A methionine, its flexible, sulfur-bearing side chain suited to nonpolar company, marked one end of the site on the target, a prophage protein from Gammaproteobacteria. An 86-residue minibinder lay against this largely helical surface. All structures and binding effects described here were computed, the latter from a model's rating of the interface, and none was measured.

Target sequence: MRDIYHELVKATTDFKNLTDEELAKSSDVYASGAFAITSALTLIGNLALDATDAEGYADEDARRDLILVSHVLQHLPRMAQALNQSSESADHVRAKRDNNREA

Starting binder sequence: MSKIEKVIEFFKENGIKLSEEDIEILRKIEESENPVEIFDILYEILERIVEENPDIEPLDIFEGIVLLAELAWEKAERILEKRKKQ

Co-folded model of the target and the binder:
Amino acid sequence: MRDIYHELVKATTDFKNLTDEELAKSSDVYASGAFAITSALTLIGNLALDATDAEGYADEDARRDLILVSHVLQHLPRMAQALNQSSESADHVRAKRDNNREA
Amino acid sequence: MSKIEKVIEFFKENGIKLSEEDIEILRKIEESENPVEIFDILYEILERIVEENPDIEPLDIFEGIVLLAELAWEKAERILEKRKKQ
Repeated sequence: MRDIYHELVKATTDFKNLTDEELAKSSDVYASGAFAITSALTLIGNLALDATDAEGYADEDARRDLILVSHVLQHLPRMAQALNQSSESADHVRAKRDNNREA
Repeated sequence: MSKIEKVIEFFKENGIKLSEEDIEILRKIEESENPVEIFDILYEILERIVEENPDIEPLDIFEGIVLLAELAWEKAERILEKRKKQ
């Protein structure tokens, strides 16, 4: 697998130059993206289960659909994980700044 | 025909109702240069399509939704590859 997900994390870790407001926005945007991905995966799973009840669902169509789902499952969870890590990184920078100001 | 237009035609051929607004939202996936935005758009449009088609058999909508999800991650991956080369 190409390390494209690692590149997402690297591209979003230059938070040192962002204000607290910009970090909070970035954190929210990344968390929203991760939530969107996991929600889409849940929807796909529910529809896949419901589809097994379809009359006339031929074995060859089910095999094709399983291949399609396998591609989604290989990639989307890892993107969601990267987005969550980026959101947590932004939150961590903000937390360190808050601690320094209190000192 | 673009990949998003093929997905739109797939939905229409399977009897899935798509409003003009839905089609505009789908095209934003191809136009976006922000990988996070792509996934927000993906979830938004998936919810809209399912809500607007409550009587559609799950199999008829399921395959289109999976194809759309695959298109979204492929687009996001292409954007990230461009950024790596910069």

The binder used its third and fourth helices, with F39, W73 and A76 gathered around that methionine, the target's M79. Each step changed the binder and was compared with the running best, initially the starting design.

## Step 1: positions 40 and 65

Changing D to E at position 40 and I to V at position 65 gave a predicted gain, and both were carried forward. On the third helix, the longer acid kept the hydrogen bond to the target's S32. On the fourth, valine retained contact with the target's I44 and added L47, perhaps fitting that nonpolar patch better. Neither change could be credited alone.

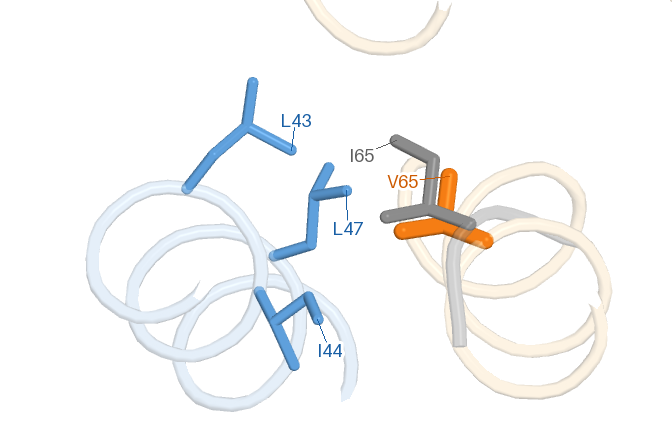
I to V at position 65 near the target's L43, I44 and L47, with the old side chain gray, the new one orange and target residues blue. Throughout, dashed lines are the polar contacts of just the one model drawn; the text counts only contacts that most of the models share.

## Step 2: positions 39 and 62

F to E at position 39 with F to M at position 62 was computed to be strongly unfavorable, leaving no reliable binding arrangement. The first ring had rested on the target's I37, L76 and M79, the second on a patch including L47, A48 and V69. Bringing a charge into one nonpolar patch while removing a rigid ring from the other probably cost too much packing.

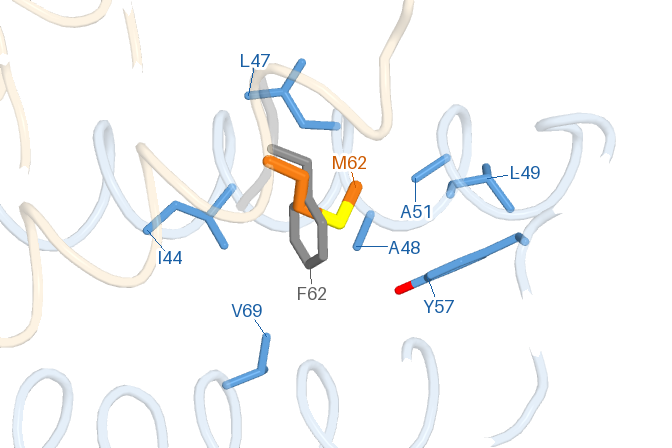
F to M at position 62, laid onto the earlier pose, near the target's L47, A48 and V69.

## Step 3: positions 35 and 37

With P to R at position 35 and E to M at position 37, the design underperformed badly in silico and could not be placed with confidence. Neither original third-helix residue had touched the target consistently, so lost contacts offered no explanation.

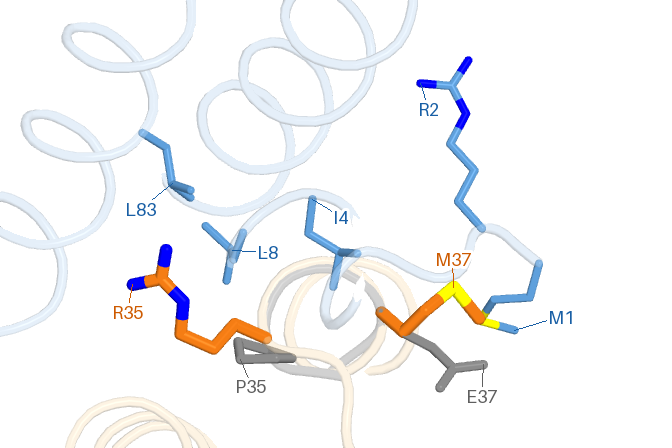
P to R at position 35 and E to M at position 37, laid onto the earlier pose, near the target's I4, L8 and L83.

## Step 4: positions 73 and 84

W to D at position 73 and K to E at position 84 produced a large predicted gain and a new running best. Aspartate stayed against the target's H75 and L76 but left M79, which the binder's L80 now reached, while the binder's E77 gained a hydrogen bond to H75. Lysine 84 had made no steady contact, whereas glutamate formed a salt bridge with the target's R2, despite lying near the like-charged E7. Either the repacking or the charge pairing could have helped.

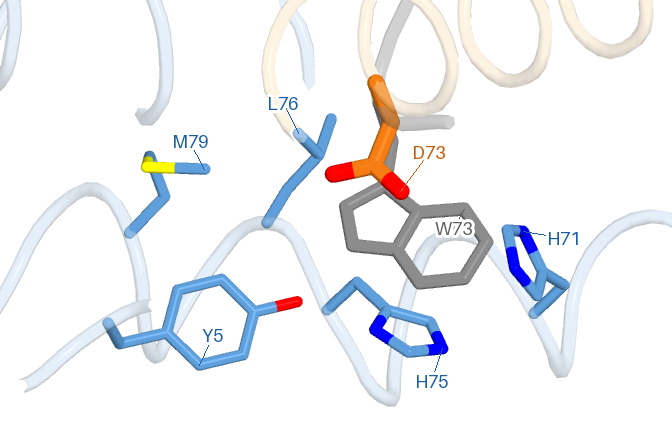
W to D at position 73 near the target's H75, L76 and M79.

## Step 5: positions 59 and 76

The pairing of L to M at position 59 with A to G at position 76 was far inferior by the score. Methionine kept the target's A54 and Y57 but traded A51 for G56. Glycine gave up alanine's faint contact with the target's M79 and may have loosened the fourth helix, whose E77 and L80 lost their links to the target's Y5 and M79, respectively.

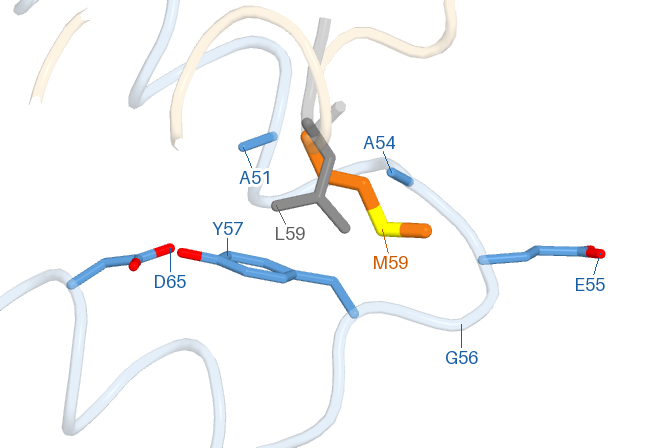
L to M at position 59 near the target's A51, A54, G56 and Y57.

## Step 6: position 66

A large predicted loss followed V to N at position 66. Valine had nestled against the target's L68 and V69. The binder now sat differently, with asparagine hydrogen-bonded to the backbone of the target's V29. A polar amide was probably a poor match for the original hydrophobic patch.

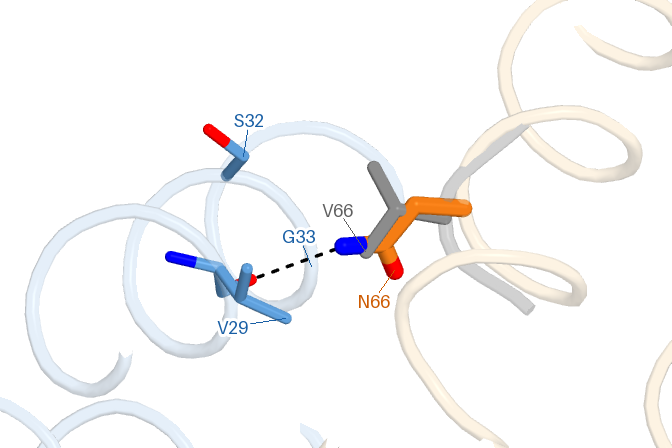
V to N at position 66, with the old binder laid onto the new pose, near the target's V29, S32 and G33.

## Step 7: position 73

D to M at position 73 underperformed in silico. Methionine kept the target's H75 and L76 and added M1, V72 and M79, but the binder's E77 lost its hydrogen bonds to the target's Y5 and H75, and its L80 left M79. Like the earlier tryptophan, a large side chain here seemed to gain contacts at its neighbors' expense.

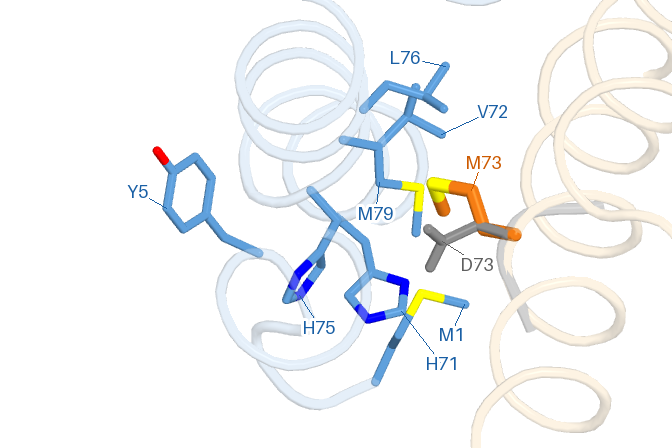
D to M at position 73 near the target's M1, V72, H75, L76 and M79.

## Step 8: position 42

L to F at position 42 was computed to be unfavorable. Leucine, on the third helix, had only grazed the target's A40, and phenylalanine pressed against it more fully. That contact did not explain the loss, though the ring may have been too bulky between the helices.

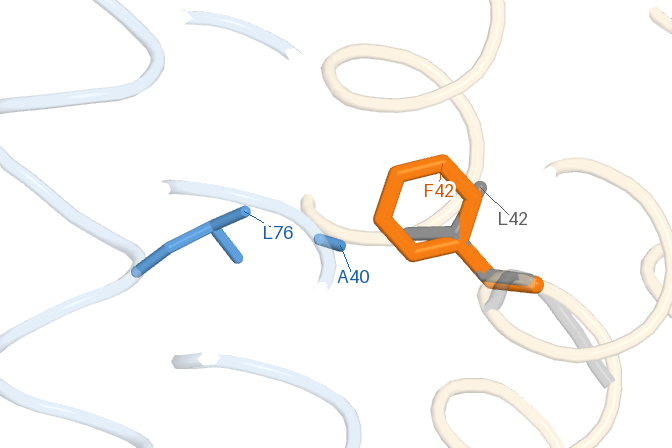
L to F at position 42 near the target's A40 and L76.

## Step 9: position 35

The design with P to L at position 35 outperformed the running best in silico and replaced it. Proline had made no lasting contact, but leucine reached the target's L8 and M79, and the binder's neighboring V36 gained contact with the target's G33. Leucine apparently covered nonpolar surface that had gone underused.

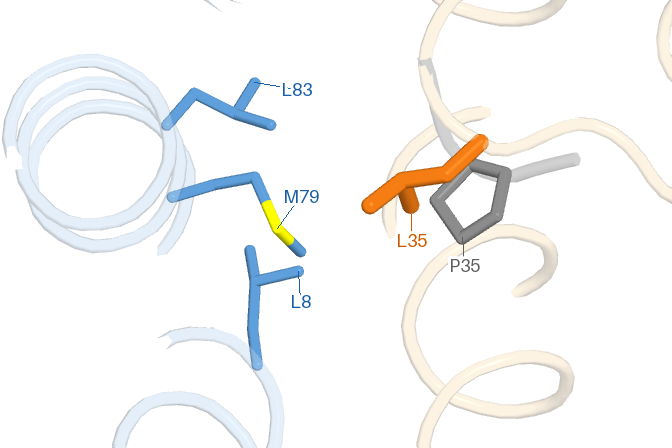
P to L at position 35 near the target's L8, M79 and L83.

## Step 10: positions 66 and 76

Together, V to I at position 66 and A to P at position 76 brought a large predicted loss. Isoleucine added the target's D65 to L68 and V69, and proline met I4 and M79. However, the binder's L35, L67 and E77 lost packing against the target's M79, L68 and I4, respectively. Proline may have distorted the fourth helix, though isoleucine could also have contributed.

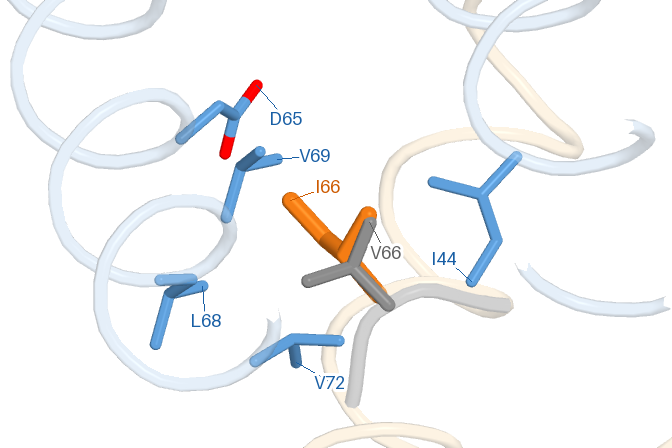
V to I at position 66 near the target's D65, L68 and V69.

## Step 11: positions 63 and 77

E to A at position 63 with E to D at position 77 was markedly inferior by the score. Alanine gave up the salt bridge to the target's R64. Aspartate still touched the target's I4 but lost the hydrogen bond to Y5, plausibly because it was too short. The binder's L35 and L80 also slipped off the target's M79.

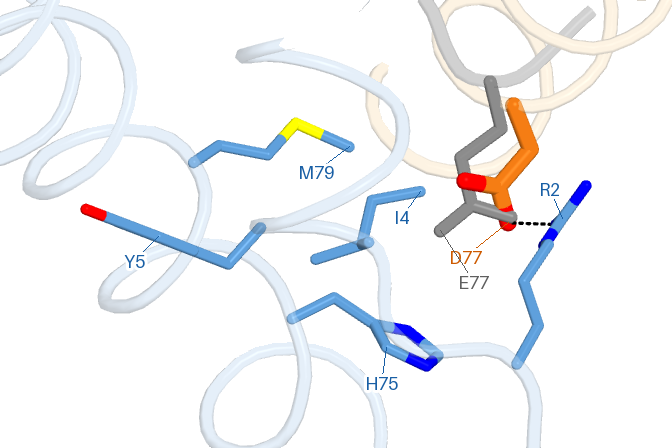
E to D at position 77 near the target's I4, Y5 and M79.

## Step 12: position 40

E to Y at position 40 was computed to be highly unfavorable, and no dependable pose emerged. Glutamate had hydrogen-bonded to the target's S32. Tyrosine could form such bonds too, so its broad, rigid ring was the likelier problem.

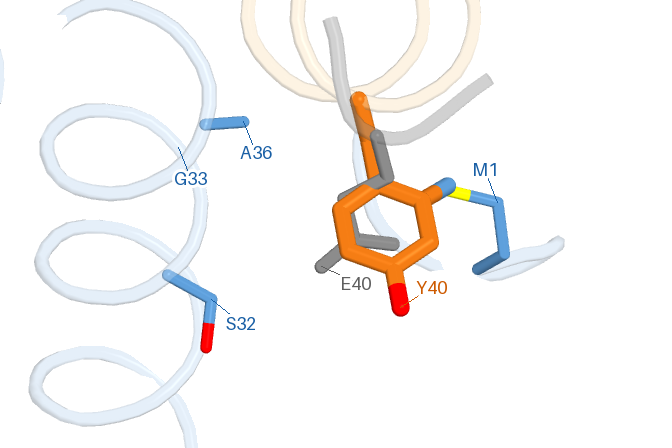
E to Y at position 40 near the target's S32, G33 and A36.

## Step 13: positions 39 and 40

A design carrying F to W at position 39 and E to T at position 40 underperformed by a wide margin in silico. Tryptophan met the same target residues as phenylalanine, I37, L76 and M79, while threonine only brushed S32, without the hydrogen bond. The binder's L35 and V36 lost the target's M79 and G33, respectively, suggesting that the third helix had been nudged aside.

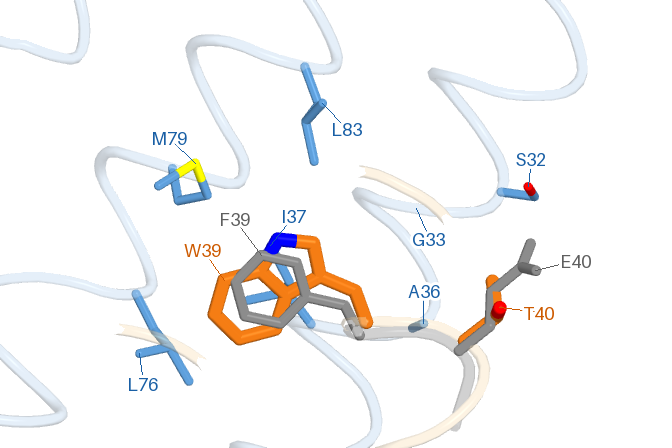
F to W at position 39 and E to T at position 40 near the target's S32, I37, L76 and M79.

## Step 14: positions 36 and 43

The predicted loss was large for V to A at position 36 with Y to E at position 43. Alanine kept the target's V29 but not G33. Glutamate gained a hydrogen bond to the target's S39 but lost tyrosine's contact with A40. Small target residues like these probably needed fuller cover from the binder.

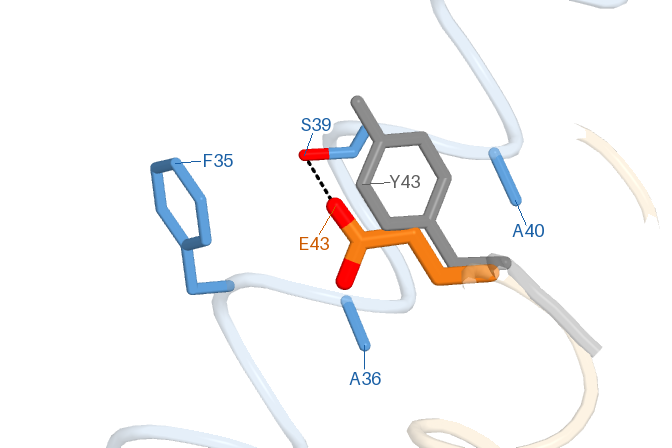
Y to E at position 43 near the target's A36, S39 and A40.

## Step 15: position 42

L to W at position 42 proved far inferior by the score, with no trustworthy placement on the target. Leucine had lain lightly against the target's A40. Tryptophan fared worse than phenylalanine had, consistent with too little room for a ring.

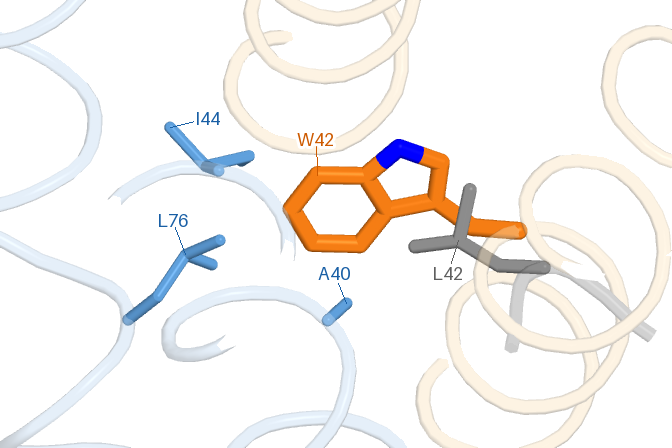
L to W at position 42 near the target's A40, I44 and L76.

## Step 16: positions 40 and 70

E to K at position 40 with E to W at position 70 was computed to be roughly neutral and was not kept. Lysine lost the hydrogen bond to the target's S32, while tryptophan settled on L68 and H71, which glutamate had only skimmed. The binder's L35 and L80 left the target's M79, so gains and losses may have cancelled.

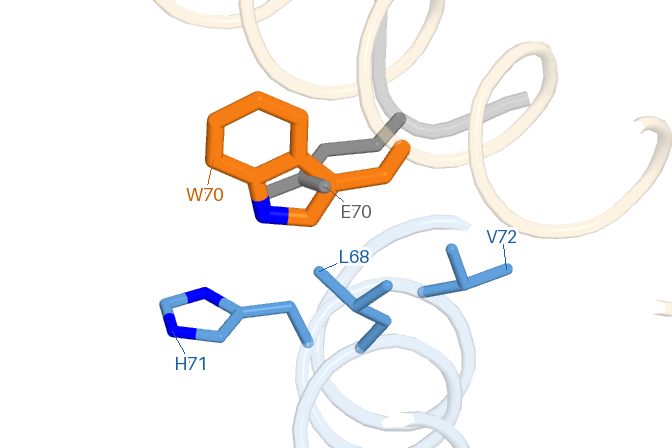
E to W at position 70 near the target's L68, H71 and V72.

## Step 17: position 63

After E to P at position 63, the design was about level by the score, and the running best stood. Proline still touched the target's D65, shedding both the salt bridge to R64 and the like-charge encounter with D65. These effects may have offset each other. The salt bridge appeared dispensable, which cast suspicion on position 77 in step 11.

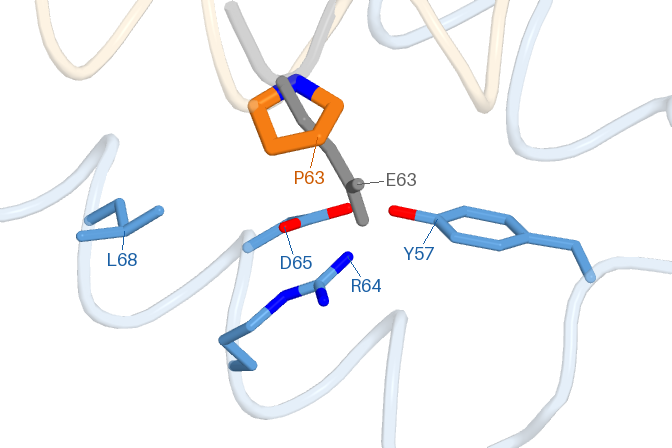
E to P at position 63 near the target's R64 and D65.

## Step 18: positions 59 and 62

L to K at position 59 and F to Q at position 62 were jointly computed to be very unfavorable. Both new side chains lost the target's A51. Lysine kept A54 and Y57, and glutamine kept L47 and A48 while hydrogen-bonding to the target's backbone at I44. That bond probably could not repay the loss of hydrophobic cover.

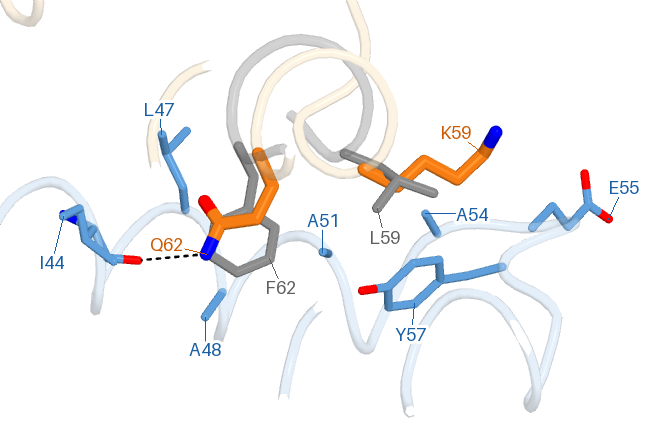
F to Q at position 62 and L to K at position 59 near the target's I44, L47, A51 and Y57.

## Step 19: positions 50 and 84

V to A at position 50 with E to R at position 84 led to a large predicted loss. Alanine no longer reached the target's L43. Arginine made no steady contact, although its charge complemented the target's E7, which glutamate had touched. Either lost contact could have mattered.

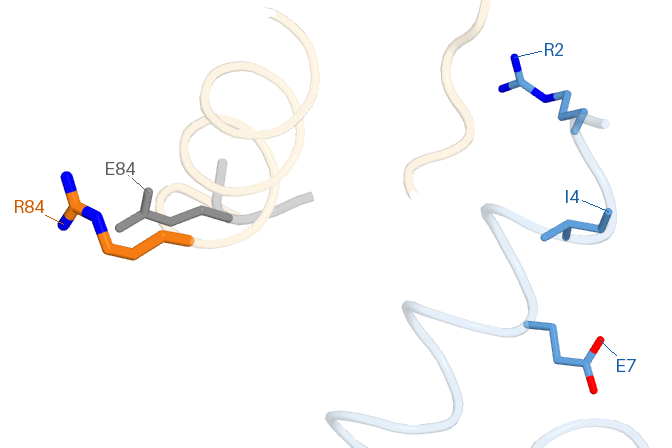
E to R at position 84 near the target's R2, I4 and E7.

## What the target wanted

The best design came from step 9 and was far superior to the start by the score, with a confidently predicted interface. It carried L35, E40, V65, D73 and E84.

Final binder sequence: MSKIEKVIEFFKENGIKLSEEDIEILRKIEESENLVEIFEILYEILERIVEENPDIEPLDIFEGVVLLAELADEKAERILEKREKQ

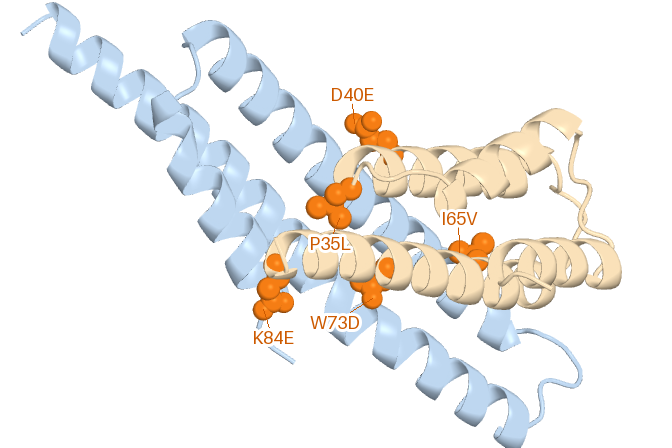
The final complex, with the target pale blue, the binder pale orange and the side chains that differ from the start as orange spheres.

The predictions favored a well-fitted nonpolar strip on two binder helices. At one end, L35, F39 and L80 surrounded the target's M79. In the middle, Y43 covered the target's A36 and A40, and V50 met L43. Along the fourth helix, L59, F62, V65 and V66 covered the target's surface from I44 to V69. Positions 35 and 66 were tested singly, while support for the others came from paired changes or contacts.

Among polar residues, the predictions favored a short aspartate at 73 beside the target's H75 and, less certainly, glutamates at 77 to reach Y5, at 40 near S32, and at 84. Position 63 tolerated losing its salt bridge. They argued against rings at 40 and 42, polar groups in the nonpolar strip, and, tentatively, glycine or proline at 76. Added contacts did not by themselves improve predicted binding, especially when neighboring residues lost theirs.